User: How can a binder grip a helical surface where small alanines lie among charged side chains, mostly glutamates? My target is a four-helix bundle copper-binding protein from Bacteroidota, and my design is a 70-residue minibinder.

Target: MNREACIEACLACVKTCEACVTNCVTKSGHEMDRTKCIQLCRDCAEVCTTCARLCARDSDFALDMCRMCAEVCKACAEECEKHATHGDEVCARCAEACQYCAEVCENMAVAA

Starting binder: DVVVEELLEEFDEVIEEVDDFVRGPFDEDRASRIIRWAYRLYFKMIVAGVPEAEELDRLIERFVQHLKNN

Computed backbone of the complex, before any changes:
């Protein structure tokens, strides 16, 4: 079980999700509604922050948190993808971060 | 380290793909695939602790700027 990989993926996801929130807020009022993307990126950042902390302290609950983190990251990636396909590179970066984080977290949860 | 070597080889492939793209006709779908590939590689490198991830990040920024100028 590679908790270090999970920590690094979650931290990278926090960074990209927070950048994505700012990106979506500054682009509000454009042709696409970004409310759901903002909500999911904020949720994803919260869950990934908690997941990284539990993994770092070897919590008995780290794997359960990784399972939740994977689900939230998948939902966030799907939502970011809608904006990525319209040329939003910040959302494209966030979608990839969230998708890879979900994969890392799933792999850790399944290996348990 | 085999994982690091494989990631660095993939980075070289991304560099070549970007170079080839900018020398040829503009193709929005191909550009999208390159960007997504490069971001995915970036996060793999970050998770693996490969310092060259920052060089890839700068390459991606330059490529995105190129696409905006076309």
């Amino acid at each position: 079980m590679n908790r270090e990989a999970c920590i690094e993926a979650c931290l990278a996801c926090v960074k990209t999700c927070e950048a994505c929130v700012t990106n979506c807020v500054t682009k509000s009022g454009h042709e696409m509604d970004r409310t759901k993307c903002i909500q999911l990126c904020r949720d994803c950042a919260e869950v990934c922050t908690t997941c990284a902390r539990l993994c770092a302290r070897d919590s008995d609950f780290a794997l359960d948190m990784c399972r939740m983190c994977a689900e939230v990251c998948k939902a966030c990636a799907e939502e970011c993808e809608k904006h990525a396909t319209h040329g939003d590179e910040v959302c494209a970066r966030c979608a990839e971060a969230c998708q890879y984080c979900a994969e890392v977290c799933e792999n850790m949860a399944v290996a348990a | 380290d085999v994982v690091v070597e494989e990631l660095l080889e993939e980075f070289d492939e991304v560099i070549e793909e970007v170079d080839d793209f900018v020398r040829g006709p503009f193709d929005e779908d191909r550009a999208s695939r390159i960007i997504r590939w490069a971001y995915r590689l970036y996060f793999k490198m970050i998770v693996a602790g490969v310092p060259e991830a920052e060089e890839l990040d700068r390459l991606i920024e330059r490529f995105v700027q190129h696409l905006k100028n076309n």

Model: It has to cover nonpolar surface without stranding charges away from water. The target's A5, A9, A12, A97 and Y100 offer hydrophobic packing, while its E81, E89, E96 and R93 need solvent or polar partners. All the structures and binding effects here are computed, not measured. Each mutant is compared with the parent sequence, the best design up to that point.

User: What does R40V do? The binder's R40, on helix 2, only grazes target E96.

Model: This mutant ranks far worse, and no reliable bound arrangement emerges. Valine removes a positive charge near an acidic patch, so arginine may contribute more than its light contact suggests.

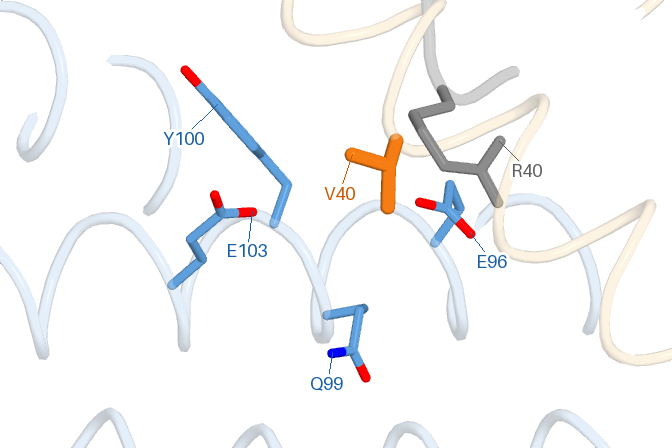
R40V is shown with the old side chain gray, the new one orange, and target E96, Q99, Y100 and E103 blue. In every panel, a dashed line is a polar contact in that particular model; some don't hold up in repeat predictions, and the text doesn't count them.

User: And R40N with F43E? Besides R40's brush with E96, binder F43 rests against target A12, T16, R93, E96 and A97.

Model: The pair is predicted to weaken binding greatly, leaving the binder's placement uncertain. Burying a carboxylate where a phenyl ring sat is probably costly, though the two mutations' effects cannot be separated.

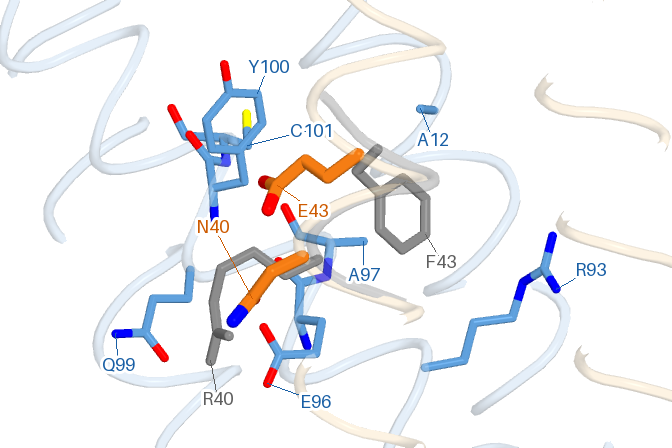
F43E and R40N are overlaid on the parent pose, near target A12, R93, E96 and A97.

User: What about F43A with V47E? Binder F43 covers the patch around target A12 and A97, and V47 meets target A5, A9 and Y100.

Model: It ranks far lower, with no dependable docking. Alanine would leave a gap and glutamate would bring charge to a nonpolar patch, so either could be responsible.

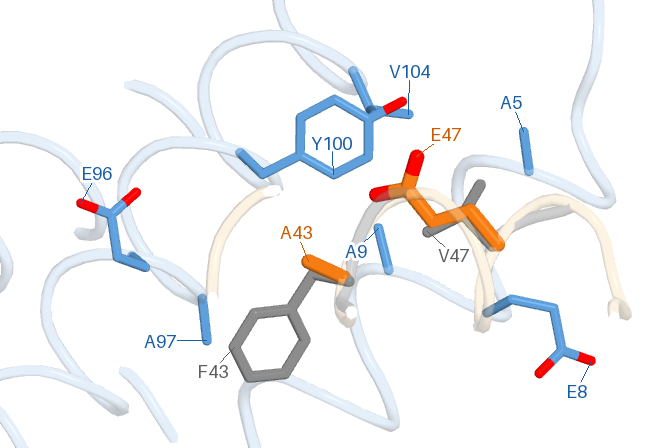
F43A and V47E are superimposed on the parent pose beside target A5, A9, A97 and Y100.

User: Suppose F43L alone replaces that ring between the target helices.

Model: That ranks worse. Leucine touches target A97 and Y100 but gives up A12, T16, R93 and E96. The binder's Y39 trades contact with target E96 for T16, and its E61 replaces D57 in the salt bridge to target R93. Hydrophobicity alone seems insufficient, as a broad ring probably spans this patch better.

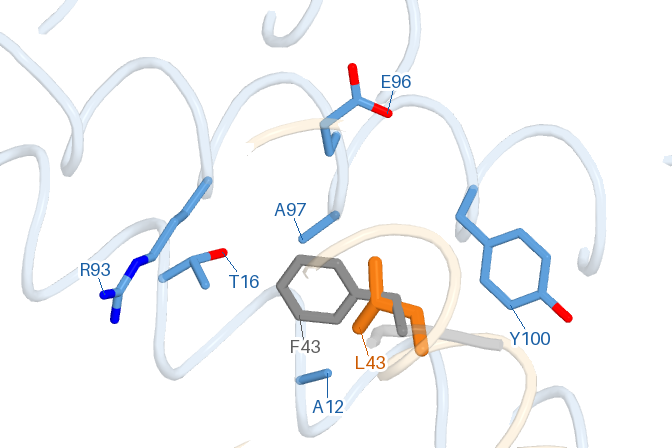
F43L appears with target A12, T16, R93, E96, A97 and Y100.

User: How about Y39E with Y42L? Binder Y39 hydrogen-bonds to target E89 and lies against A92, R93 and E96, while binder Y42 just skims R93.

Model: Together they are predicted to destabilize the complex severely. There is no trustworthy structure to inspect, but losing both rings while adding an acid near target glutamates is a plausible cause.

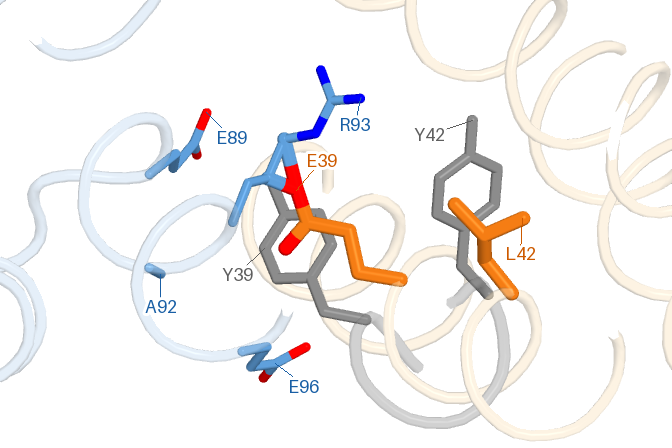
Y39E and Y42L are drawn with target E89, A92, R93 and E96.

User: What happens with R36H? Binder R36 forms salt bridges with target E81 and E96 and also leans on E96.

Model: The mutant ranks much lower and finds no convincing position on the target. Histidine is shorter and mostly neutral, so it probably cannot bridge those carboxylates.

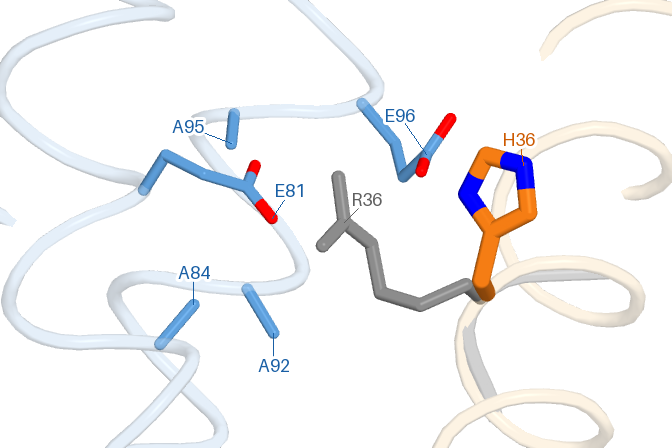
R36H is laid onto the parent pose near target E81, A84, A92 and E96.

User: And Y39E by itself, replacing the tyrosine that bonds to target E89 and covers R93?

Model: It ranks far worse, again without a credible complex, so this mutation does harm even without Y42L. Likely reasons are lost ring packing and repulsion from target E89 and E96.

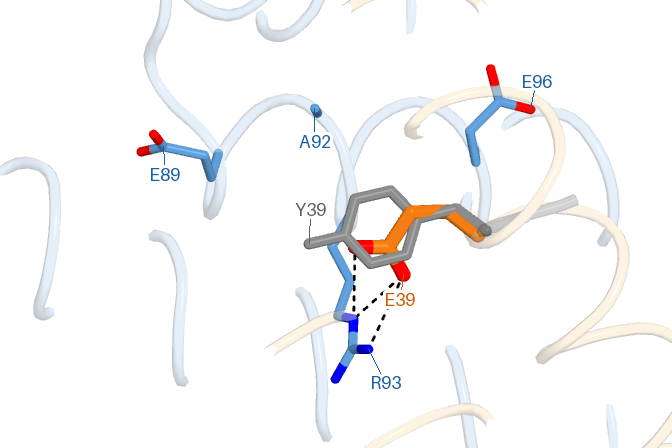
Y39E is seen beside target E89, A92, R93 and E96.

User: What does V47F do where the binder's valine meets target A5, A9 and Y100?

Model: It is predicted to weaken binding sharply, and the binding geometry is unresolved. Phenylalanine keeps the position nonpolar, which suggests that the problem is its bulk or shape.

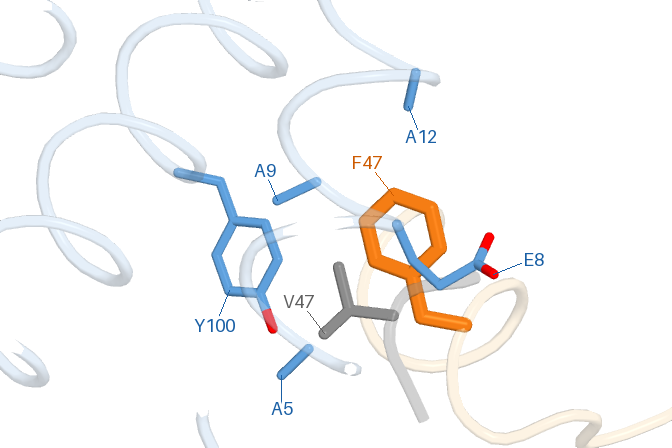
V47F is shown among target A5, E8, A9, A12 and Y100.

User: Consider R40K with F43V, changing the binder's arginine at the edge of target E96 and its ring over A12 and A97.

Model: This pair ranks far lower and cannot be placed with confidence. Keeping a positive charge at 40 is not enough here. Valine may cover too little of the ring's patch, although lysine could share the blame.

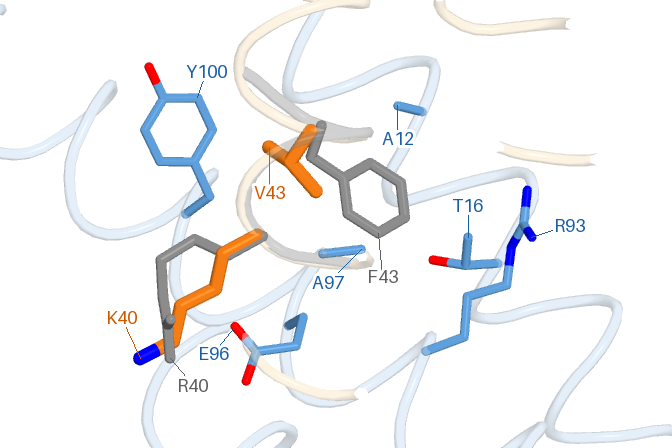
F43V and R40K are overlaid on the parent pose with target A12, T16, E96 and A97.

User: What of Y39H with V47M? The old binder residues contact the target around R93 and A9, respectively.

Model: The prediction is a strongly destabilized complex, with no well-defined arrangement. Histidine offers a smaller, more polar ring, and methionine may be too long for valine's place, but neither is tested alone.

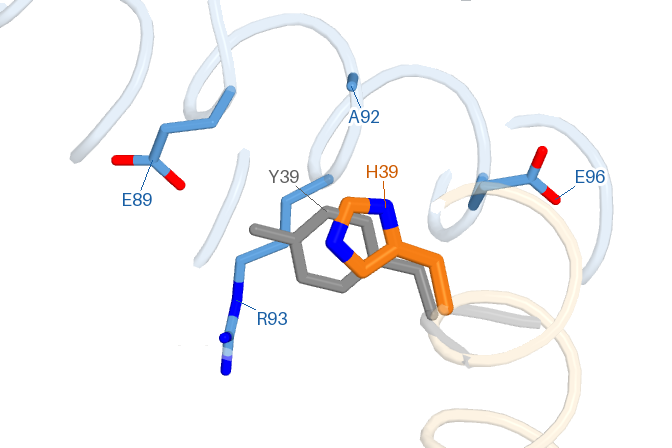
Y39H is superimposed on the parent pose beside target E89, A92, R93 and E96.

User: And S32E with Y39F? Binder S32 has no lasting target contact, while Y39 has its hydrogen bond to target E89.

Model: The mutant ranks worse. Binder E32 lightly brushes target A84 and T85, and F39 sits against target E89, A92, R93 and E96 without the hydrogen bond. The cost could come from the trimmed aromatic side chain or from extra negative charge facing an acidic surface.

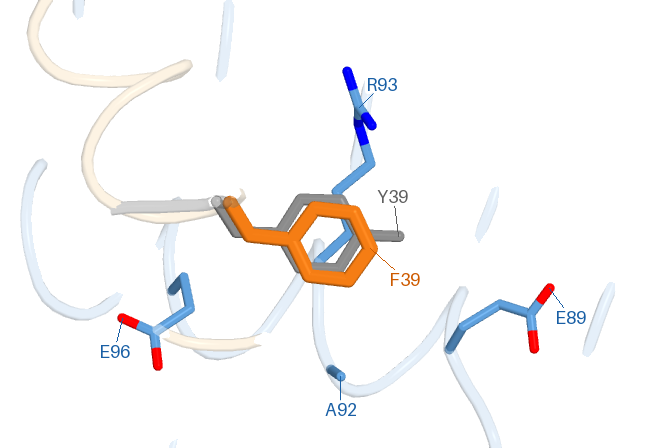
Y39F appears beside target E89, A92, R93 and E96.

User: What if Y39F, at that same spot by target E89, comes with I46Y? Binder I46 scarcely reaches target E8 and A12.

Model: That combination ranks far worse, with no reliable docking. A large tyrosine at 46 might crowd the interface, but its effect is not isolated.

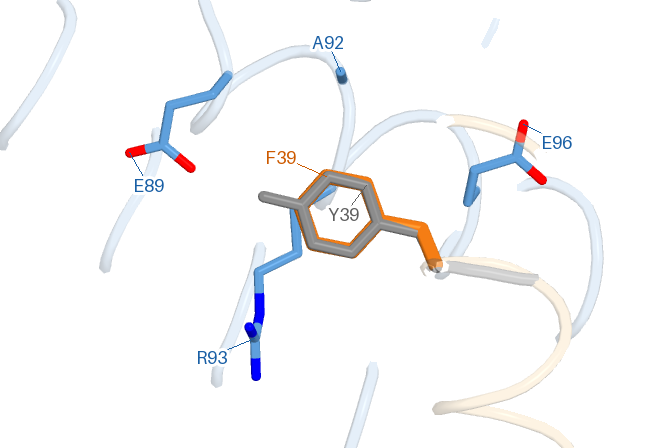
Y39F is laid onto the parent pose with target E89, A92, R93 and E96.

User: How does R40H fare, given the arginine's marginal contact with target E96?

Model: Binding is predicted to weaken greatly, and the binder's position is unclear. With valine and histidine both faring badly, a long cationic side chain seems useful here, though the starting contact hardly explains so large an effect.

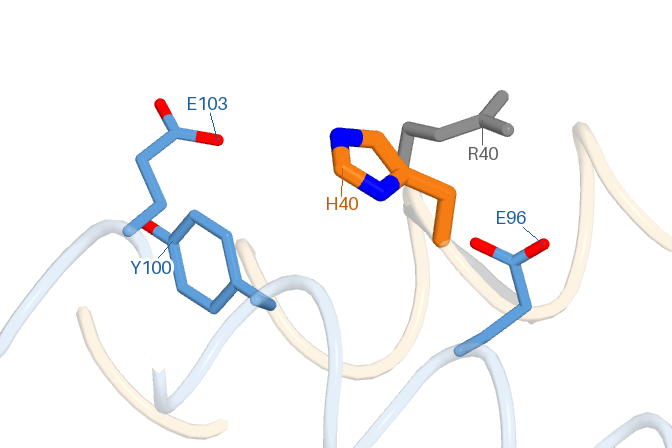
R40H is drawn near target E96, Y100 and E103.

User: Suppose Y39Q comes with Y42S. Binder Y39 bonds to target E89 and covers A92, R93 and E96, while binder Y42 only grazes R93.

Model: This mutant ranks much lower, and its bound structure is uncertain. Two aromatic rings give way to smaller polar side chains, which probably removes packing around target R93, though neither mutation's share is known.

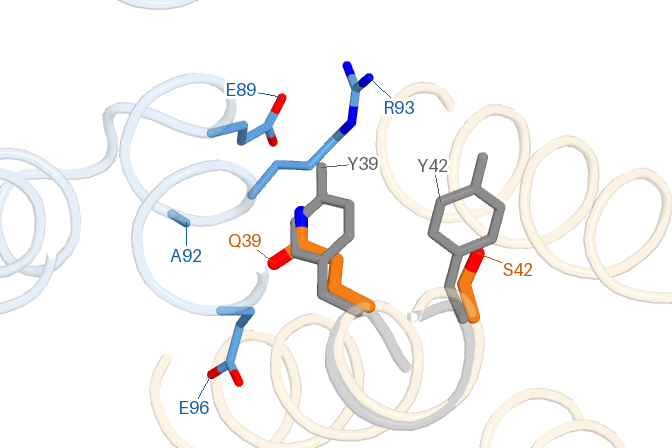
Y39Q and Y42S appear with target E89, A92, R93 and E96.

User: What about S32M, at the binder serine that makes no steady contact?

Model: It ranks better, and S32M joins the parent sequence. Methionine settles against G87 in a target loop, and binder R36 gains contact with target A92. Glycine leaves its backbone accessible, and a flexible nonpolar side chain probably extends the interface by covering it.

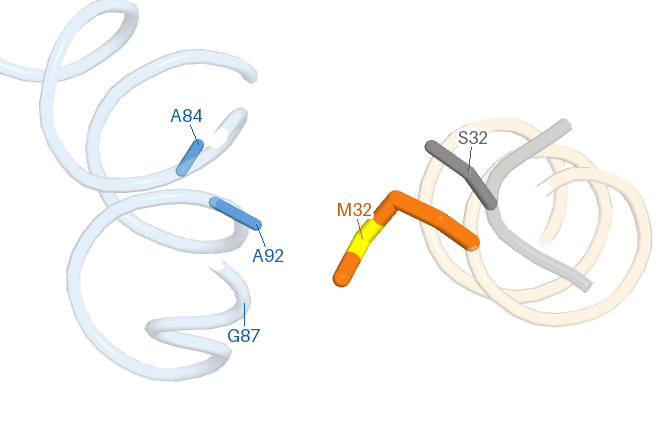
S32M is shown with target A84, G87 and A92.

User: And Y39W? In this parent sequence, the tyrosine hydrogen-bonds to target E89 and presses against R93 and E96.

Model: The mutation is predicted to strengthen binding and is carried forward. Tryptophan stays against target R93 and E96, although the E89 hydrogen bond disappears, as does binder D57's salt bridge to R93. That hydrogen bond is evidently dispensable here. Perhaps the larger ring better covers the nonpolar stems of those charged side chains, but the contacts alone do not explain the gain.

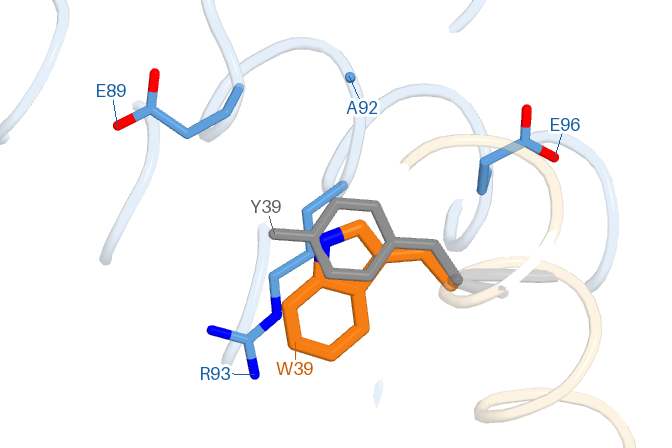
Y39W is seen with target E89, A92, R93 and E96.

User: What do L41V and D57E do together? Neither binder residue now has a steady hold on the target.

Model: They are predicted to stabilize the complex, and both enter the parent sequence. E57, on binder helix 3, forms a salt bridge with target R93, and binder R36 gains packing against target E81. V41 still makes no lasting contact. Glutamate's extra methylene plausibly helps it reach the arginine, though an indirect effect of L41V remains possible.

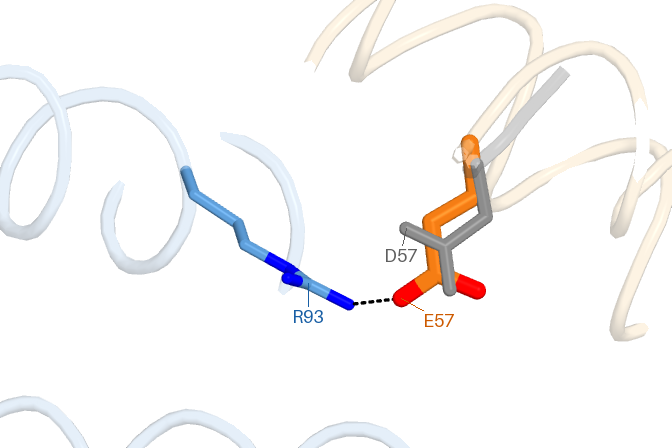
D57E is drawn with target R93.

User: What about E6R? Binder E6 is on helix 1, with no persistent target contact.

Model: It ranks about the same, so the parent sequence keeps E6. Arginine makes no steady contact either, suggesting that positive charge adds little this far from the interface.

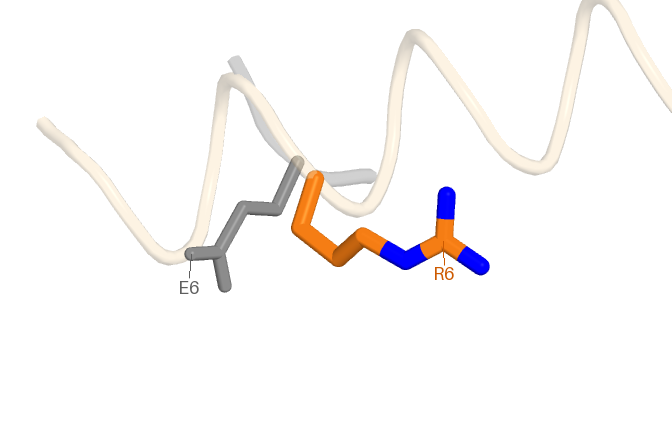
E6R is shown in close-up, with no target residue near enough to be drawn.

User: Which design ranks highest overall, and what does this target want from a binder?

Model: The best design carries S32M, Y39W, L41V and D57E. It ranks far higher than the start, and its interface is confidently predicted.

Final binder: DVVVEELLEEFDEVIEEVDDFVRGPFDEDRAMRIIRWAWRVYFKMIVAGVPEAEELERLIERFVQHLKNN

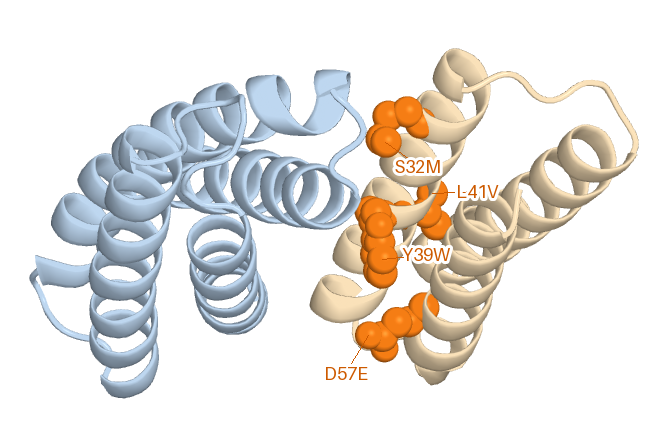
The whole final complex has the target pale blue, the binder pale orange, and side chains that differ from the start as orange spheres.

The predictions favor a binder helix 2 that combines fitted nonpolar side chains with long positive ones. Its F43 spans the target patch around A12 and A97, compact V47 fits against target A5, A9 and Y100, and K44 also rests on Y100. A large aromatic at binder position 39 covers target R93 and E96, while methionine at 32 reaches target G87.

Charge pairing completes the modelled interface. Binder R36 bridges target E81 and E96, and binder R40 now also pairs with E96. From binder helix 3, E57 meets target R93, while V64 lies against target E89.

The predictions disfavor shrinking binder F43, placing a bulky ring at 47, putting an acid at 39, or swapping the arginines at 36 and 40 for shorter, largely neutral residues. Acids at 43 and 47 also look unfavorable, although that evidence comes only from paired mutations.